The target was the probable chemoreceptor glutamine deamidase CheD from Opitutus sp. ER46.

Target sequence: MGAPLQPPTRTNRPPHNHLFFVGVADLRCSNAPSGVISTLGLGSCLGITAYDAITRTGGLLHAMLPDSNKHHSPNPHPPMYLDLGVPALLAAMRAAGAEPRRLEFKIFGGAQILDSSEYFSIGRQNIEMMKQLVLRHNLRVSGWDVAGQVNRSIELYLDTGRVLLRLPARQHEWV

Starting binder: MIDYSKFSPERQEALKSAKEFVKKFKKDSEATKIVKESVATLIDFEEEGKEDRDEFLEELDEIINS

The predicted pose of the binder on its target:
Amino acid sequence: MGAPLQPPTRTNRPPHNHLFFVGVADLRCSNAPSGVISTLGLGSCLGITAYDAITRTGGLLHAMLPDSNKHHSPNPHPPMYLDLGVPALLAAMRAAGAEPRRLEFKIFGGAQILDSSEYFSIGRQNIEMMKQLVLRHNLRVSGWDVAGQVNRSIELYLDTGRVLLRLPARQHEWV
Amino acid sequence: MIDYSKFSPERQEALKSAKEFVKKFKKDSEATKIVKESVATLIDFEEEGKEDRDEFLEELDEIINS
């Protein structure tokens, strides 16, 4: 087993062949060698990574809301909602050549950035829905960094399946 | 006027994605609020000033109200 990875800094980040950005309410899958799939700005939203270590196929979903049925959209955009977006991520991973039984998931986000005295935050609702989806789809979760009051950004490294979690004040952790 | 070249390419993509989302979903007040929350903390995340954040949020509001 090799030495533990050192966290990259912004100025000395190792080069990579492909950087795939995922915006809000979107998902992306890839098996590009030395690829990185990233998303920024996970406040109350969830960032969900899926990874098949054999094919080195990874995917990232940036979902905003827990339940498409409670949002009353006549033409829902599946990655916007966890209940539609998680199945869409699974389907996209399968289409990219990943084996569903090998998938490893990591979950990030669900922070309470804005305080509201009127109701529970969207972040908490996203976390609770994701727990239900983990059970419903029998997902194997190996990382779980959610809640709190901090903005998160994540990078999934396709060569290793490890996720760099970026936090305020230039803090970062491998998950 | 924001000088977008001072942001990393990844942050430029994130800001572009936020505008595209808001153009598409501008009538969805809950979704646009969530995107504004995400972007506001992103611009302040490492080295950007609050003036750029406020100006970008105003650009999003102009799109939402157009």
């Amino acid at each position: 087993m090799g030495a533990p990875l050192q966290p990259p800094t912004r100025t000395n980040r190792p080069p990579h062949n492909h950087l795939f950005f995922v915006g809000v309410a979107d998902l992306r899958c890839s098996n590009a060698p030395s690829g990185v799939i990233s998303t920024l700005g996970l406040g109350s939203c969830l960032g969900i990574t899926a990874y098949d270590a054999i094919t080195r196929t990874g995917g990232l979903l940036h979902a905003m809301l827990p339940d498409s049925n409670k949002h009353h959209s006549p033409n829902p955009h599946p990655p916007m909602y966890l209940d539609l977006g998680v199945p869409a991520l699974l389907a996209a991973m399968r289409a990219a050549g990943a084996e569903p039984r090998r998938l490893e998931f990591k979950i990030f986000g669900g922070a309470q950035i804005l305080d509201s005295s009127e109701y529970f935050s969207i972040g908490r609702q996203n976390i609770e829905m994701m727990k239900q989806l983990v059970l419903r789809h029998n997902l194997r979760v190996s990382g779980w960094d959610v809640a709190g009051q901090v903005n998160r950004s994540i990078e999934l490294y396709l060569d290793t399946g490890r996720v760099l979690l970026r936090l305020p004040a230039r803090q970062h952790e491998w998950v | 006027m924001i000088d977008y070249s001072k942001f990393s390419p990844e942050r430029q993509e994130a800001l572009k994605s936020a505008k595209e989302f808001v153009k598409k979903f501008k009538k969805d007040s809950e979704a646009t609020k969530i995107v504004k929350e995400s972007v506001a903390t992103l611009i302040d995340f490492e080295e950007e000033g609050k003036e750029d954040r406020d100006e970008f949020l105003e650009e999003l509001d102009e799109i939402i109200n157009s």

Every structure and every verdict on binding here came from computation, not from measurement.

## Variant 1

Basically, F25L/K33Y pushed predicted binding sharply downward. The binder's loop residue Phe25 had rested against target His77, whereas the smaller leucine only grazed target Met80. On helix 2, Lys33 had no steady partner, and tyrosine there reached target Leu114, Ser116, Tyr119 and Ile122. But the binder's Val35 left target Val24, and its Thr41 lost a hydrogen bond to target Asn151. The new packing apparently did not make up for the losses.

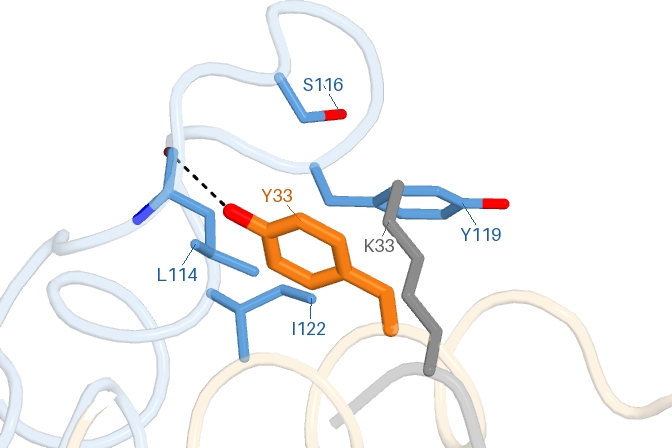
K33Y beside target Leu114, Ser116, Tyr119 and Ile122, with the old side chain in gray, the new one in orange and the target's residues in blue. In every panel, a dashed line is a polar contact in that particular model; the text follows the consensus of the predictions, so the two can differ.

## Variant 2

Next came E10K/S17L, predicted to bind far more loosely than the incumbent. On binder helix 1, Glu10 had formed salt bridges with target Arg13 and Arg166, while Ser17 lay lightly against target Phe21, Gly23 and Val24. No reliable pose emerged. Lysine may have been repelled by the arginines, or leucine may have been too bulky.

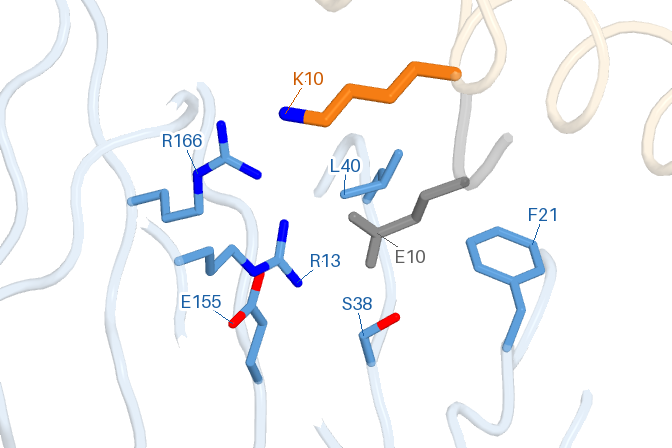
E10K, with the variant laid onto the earlier pose, near target Arg13, Glu155 and Arg166.

## Variant 3

The computed verdict on E30D/F45L was strongly affinity-reducing. Both edits fell on binder helix 2, where Glu30 had hydrogen-bonded to target His71 and Phe45 had packed against target Asn151, Leu167 and Pro168. Each replacement had less reach, but the variant could not be placed with confidence, so the cause stayed open.

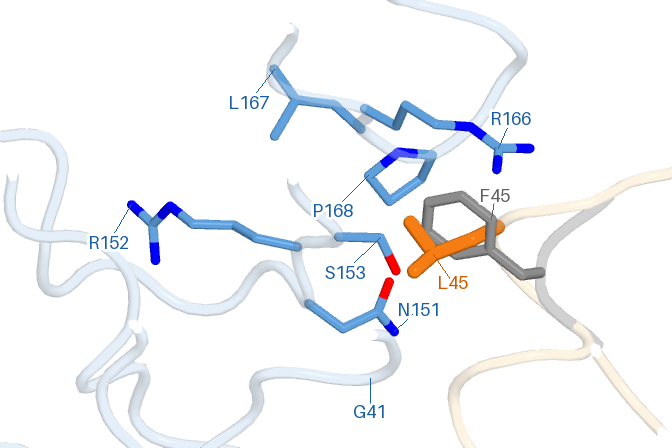
F45L near target Asn151, Leu167 and Pro168.

## Variant 4

A31P/T41I drove modelled binding steeply down and left the pose uncertain. The binder's Ala31 had only brushed target Met64 and Met80, but proline can disrupt a helix. Its Thr41 had touched target Ile113 and hydrogen-bonded to target Asn151, and isoleucine has no hydroxyl to offer. Either edit could have been responsible.

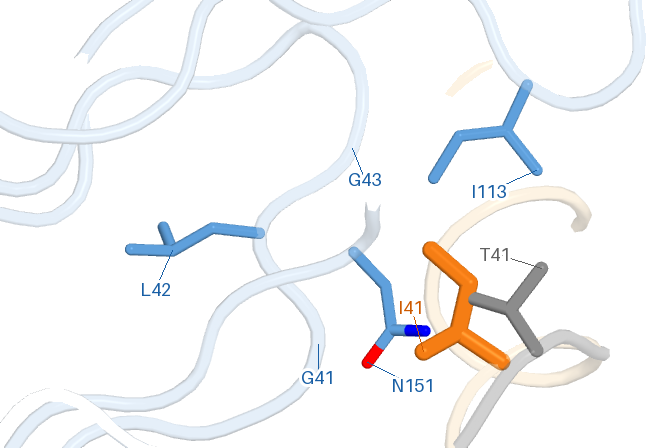
T41I near target Ile113 and Asn151.

## Variant 5

With S38N/T41S, the prediction was a tighter binder than the incumbent. On binder helix 2, Ser38 had hydrogen-bonded to the backbone of target Gly41. Asparagine instead lay against target Gly43, bonded to the backbone of target Ser44, and made a backbone hydrogen bond with target Asn151. Serine at 41 kept threonine's contacts, and the binder's Ser17 gained a bond to the backbone of target Val24.

An amide plausibly suited this loop's exposed backbone, although the edits came as a pair and a salt bridge and a hydrogen bond were lost elsewhere. Both edits were carried forward.

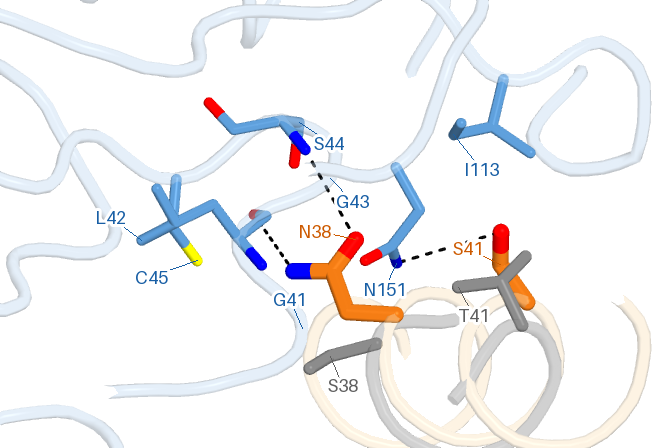
S38N/T41S beside target Gly41, Gly43, Ser44, Ile113 and Asn151.

## Variant 6

D28Y/S29Y came out as affinity-reducing in the prediction. In the binder's loop, Asp28 had hydrogen-bonded to target His71, and tyrosine went to target Ser73 instead. Position 29 found no steady partner before or after. The binder's Glu30 also let go of His71, and its Asn38 of target Ser44, which probably outweighed the new bond.

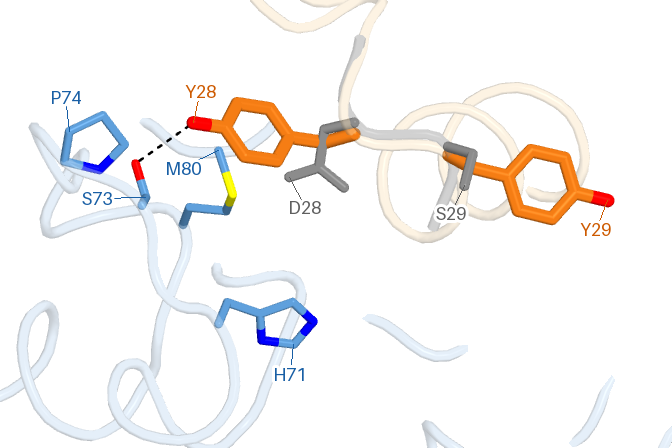
D28Y/S29Y near target His71, Ser73 and Pro74.

## Variant 7

D28A/K33E sent predicted binding a long way down. Alanine removed binder Asp28's bond to target His71, and glutamate gave up the packing that binder Lys33 now made on target Tyr119. Neither found a new partner. Notice that both replacements of Asp28 lost that bond and fared worse, suggesting it was useful, though neither came alone.

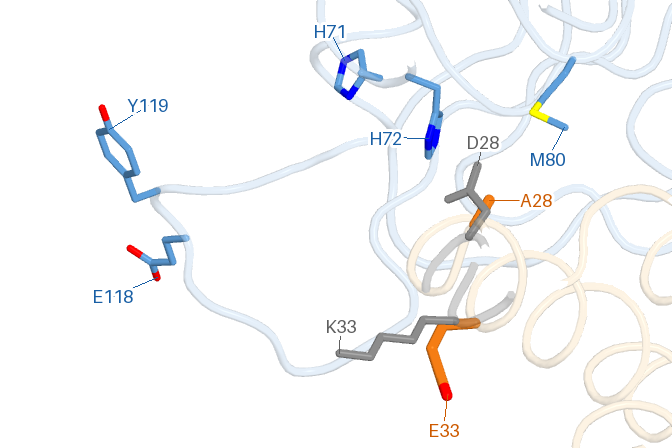
D28A/K33E near target His71, Glu118 and Tyr119.

## Variant 8

When F21T/V35Y was evaluated, it was predicted to bind much more weakly than the incumbent. The binder's Phe21, on helix 1, had covered target Val24, Ala25, Met64 and Met80, with Val35 from helix 2 sharing Val24 and Met64. No trustworthy pose remained. Threonine probably underfilled this greasy patch, tyrosine may have crowded it, or both.

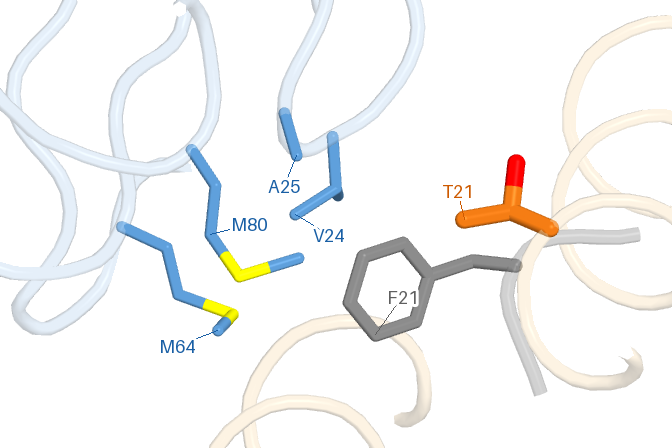
F21T near target Val24, Ala25, Met64 and Met80.

## Variant 9

For S17M/E37Y, the computed label was affinity-reducing. Methionine packed on target Phe21 and Gly23, but gave up binder Ser17's backbone partner, target Val24, while the binder's Ala14 lost touch with target Phe21. The binder's Glu37 had only skimmed target Tyr119, and tyrosine held nothing steadily. Perhaps a long side chain at 17 unsettled helix 1.

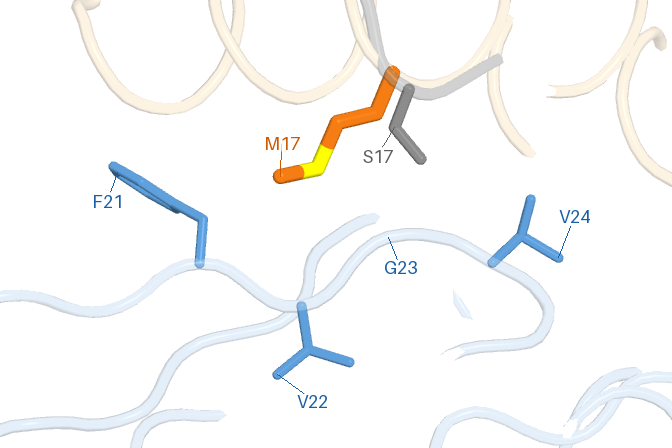
S17M beside target Phe21, Gly23 and Val24.

## Variant 10

On its own, N38I pushed predicted binding downward. Isoleucine packed against target Val24 and Gly41, but the binder's hydrogen bonds to target Ser44 and Asn151 disappeared. This single edit showed that asparagine was preferred to isoleucine here, presumably because a hydrocarbon cannot satisfy the loop's backbone groups.

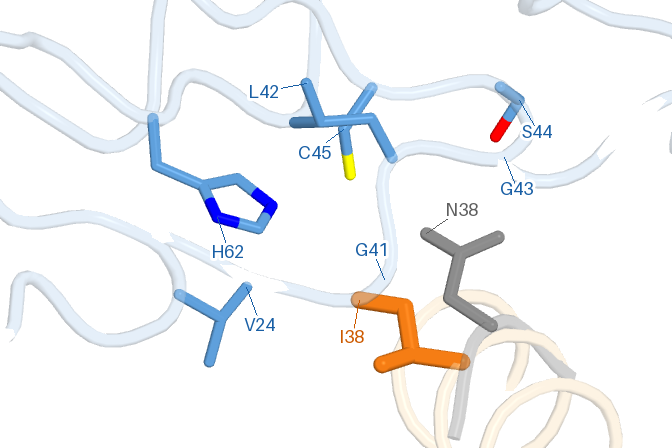
N38I among target Val24, Gly41, Gly43 and Ser44.

## Variant 11

E10Q/A14V gave a binder expected to be far looser than the incumbent. The binder's Glu10 had paired with target Arg13, and its Ala14 had nestled against target Phe21 and Leu40. The variant had no dependable pose. Branched valine may not have fitted alanine's space, but its effect could not be separated from the lost charge.

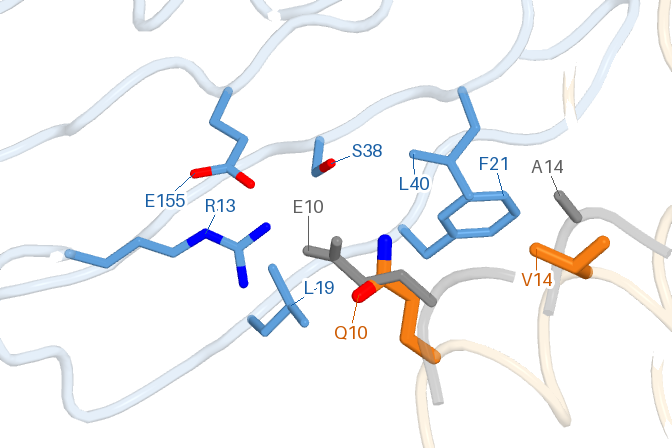
E10Q/A14V near target Arg13, Leu19, Phe21 and Leu40.

## Variant 12

The prediction marked E10D/E30R as affinity-reducing. Aspartate at binder position 10 traded target Arg13 for salt bridges with target Arg10 and Arg166. Arginine at 30 traded target His71 for a salt bridge with target Glu118. Meanwhile, the binder's Ala14 came away from target Phe21 and Leu40. New charge pairs seemed poor compensation for that close packing.

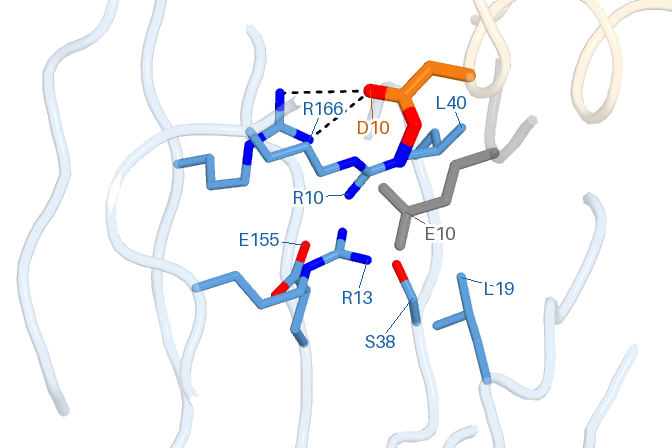
E10D near target Arg10, Arg13, Leu40 and Arg166.

## Variant 13

Basically, E13R/F45Q pushed predicted binding upward. On binder helix 1, arginine leaned on target Phe21 as glutamate had, and on helix 2, glutamine touched target Pro168 as phenylalanine had. Arginine can interact favorably with an aromatic ring, but the contacts did not explain the gain. Both edits joined the incumbent.

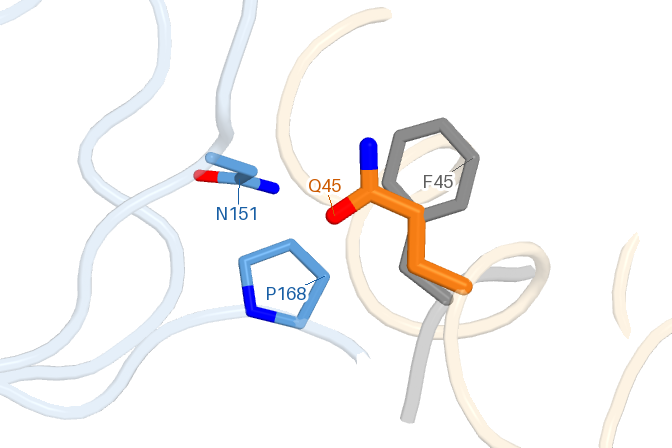
F45Q beside target Asn151 and Pro168.

## Variant 14

Then came I34D/E37D, modelled as a much looser binder than the incumbent, with no convincing pose. On binder helix 2, Ile34 had packed against target Met64 and Leu65, and Glu37 against target Leu114. Burying a carboxylate among such nonpolar side chains is costly, which made position 34 the likelier culprit, though it was not tested alone.

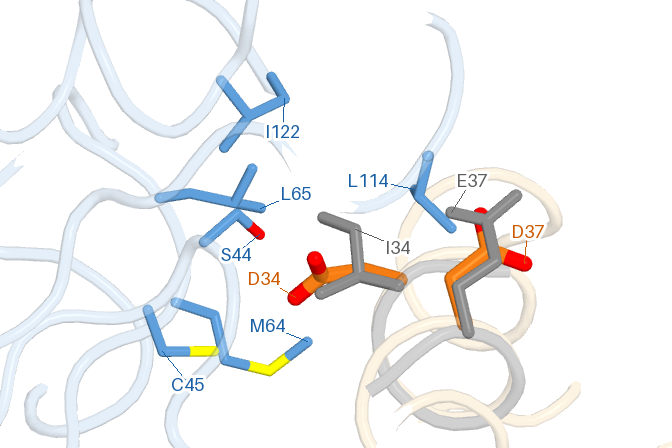
I34D/E37D, with the variant laid onto the earlier pose, near target Met64, Leu65, Leu114 and Ile122.

## Variant 15

The computed verdict on K50E was strongly affinity-reducing. This position on binder helix 3 had no steady target contact with either charge. Elsewhere, target Leu40 lost the binder's Ala14 and gained its Leu42. The contacts hardly accounted for so large a drop, and the effect may have been indirect.

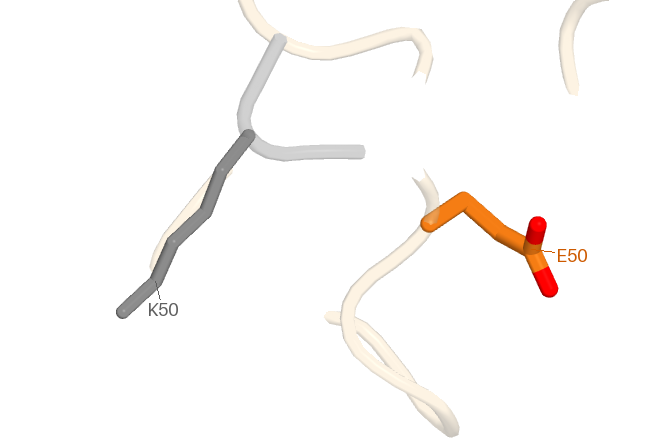
K50E, with the old binder laid onto the new pose and no target residue close enough to be drawn.

## Variant 16

D52L moved predicted binding up. Neither aspartate nor leucine at this helix 3 position held the target, although the binder's Asn38 gained packing against target Leu42. Leucine favors helices more than aspartate does and may have steadied the binder's fold, but that was only an inference. The edit was kept.

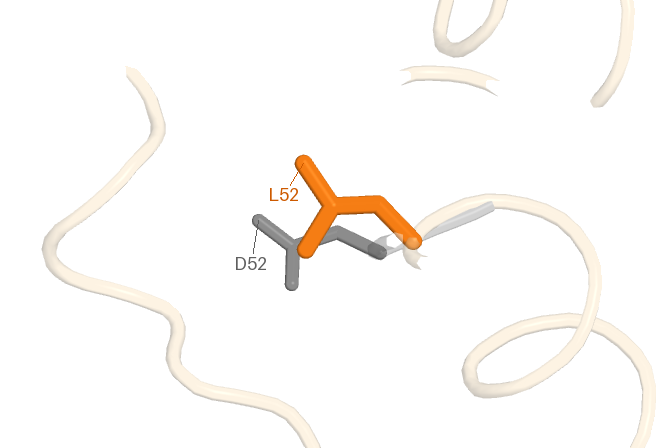
D52L, with no target residue close enough to be drawn.

## Variant 17

With E10T/E37Q, the binder was predicted to be about as tight as the incumbent, which stayed in place. Threonine at binder position 10 lost the salt bridge to target Arg166, but escaped the like charge of target Glu155 and packed on target Leu19, Phe21 and Leu40. Glutamine at 37 left target Leu114 and just grazed target Ile113. So an acid at 10 appeared dispensable, at least in this pairing.

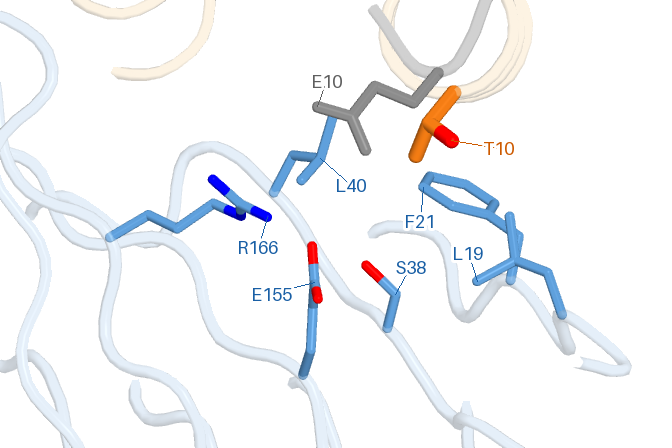
E10T near target Leu19, Phe21, Leu40, Glu155 and Arg166.

## Variant 18

S17T/E30L was roughly affinity-neutral in the prediction, and the incumbent remained. Threonine at binder position 17 exchanged the bond to target Val24 for packing on target Phe21 and Gly23. Leucine at 30 exchanged the bond to target His71 for packing on target Leu65 and Tyr119. Nonpolar contacts may have roughly offset the lost hydrogen bonds.

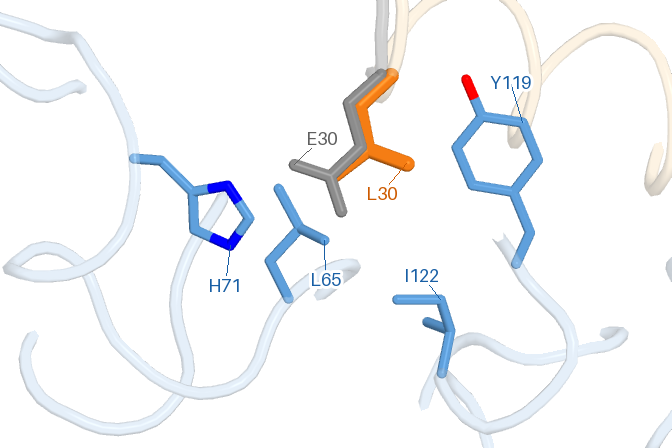
E30L near target Leu65, His71, Tyr119 and Ile122.

## What the predictions favored

The best design was variant 16, carrying E13R/S38N/T41S/F45Q/D52L. It had a confidently modelled interface and was predicted to bind far better than the start.

Final binder: MIDYSKFSPERQRALKSAKEFVKKFKKDSEATKIVKENVASLIDQEEEGKELRDEFLEELDEIINS

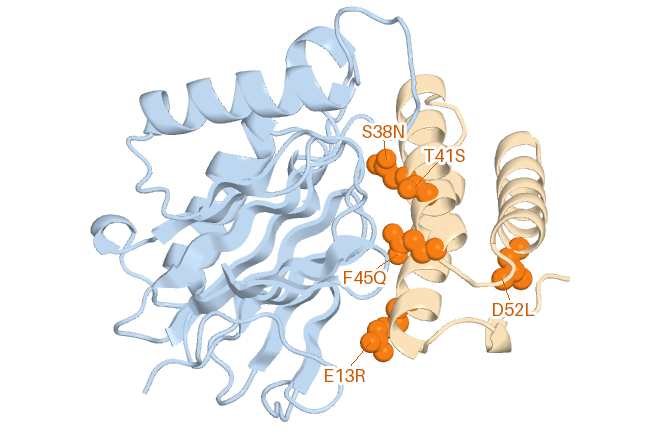
The final complex, with the target in pale blue, the binder in pale orange and the side chains that differ from the start as orange spheres.

So what did this target want? The predictions favored a hydrophobic core, with the binder's Phe21, Ile34 and Val35 covering the patch around target Val24, Met64, Leu65 and Met80. Beside it, they favored asparagine at binder position 38, bonding to the backbone of target Leu42 and Ser44, and a small hydroxyl at 41 facing target Asn151. Binder helix 1 did best with small residues at 14 and 17, near target Phe21 and Val24. The binder's Phe25 and Asp28 seemed worth keeping for target His77 and His71.

There was more freedom at binder positions 10, 30 and 37, and position 45 needed no aromatic ring. Arginine at 13 with glutamine at 45 was favored, as was leucine at 52, away from the interface.

The predictions disfavored isoleucine at binder position 38 and glutamate at 50. With less certainty, because the edits came in pairs, they also argued against charged or ill-fitting residues in the core, bulk at 14 or 17, lysine at 10 and proline in helix 2.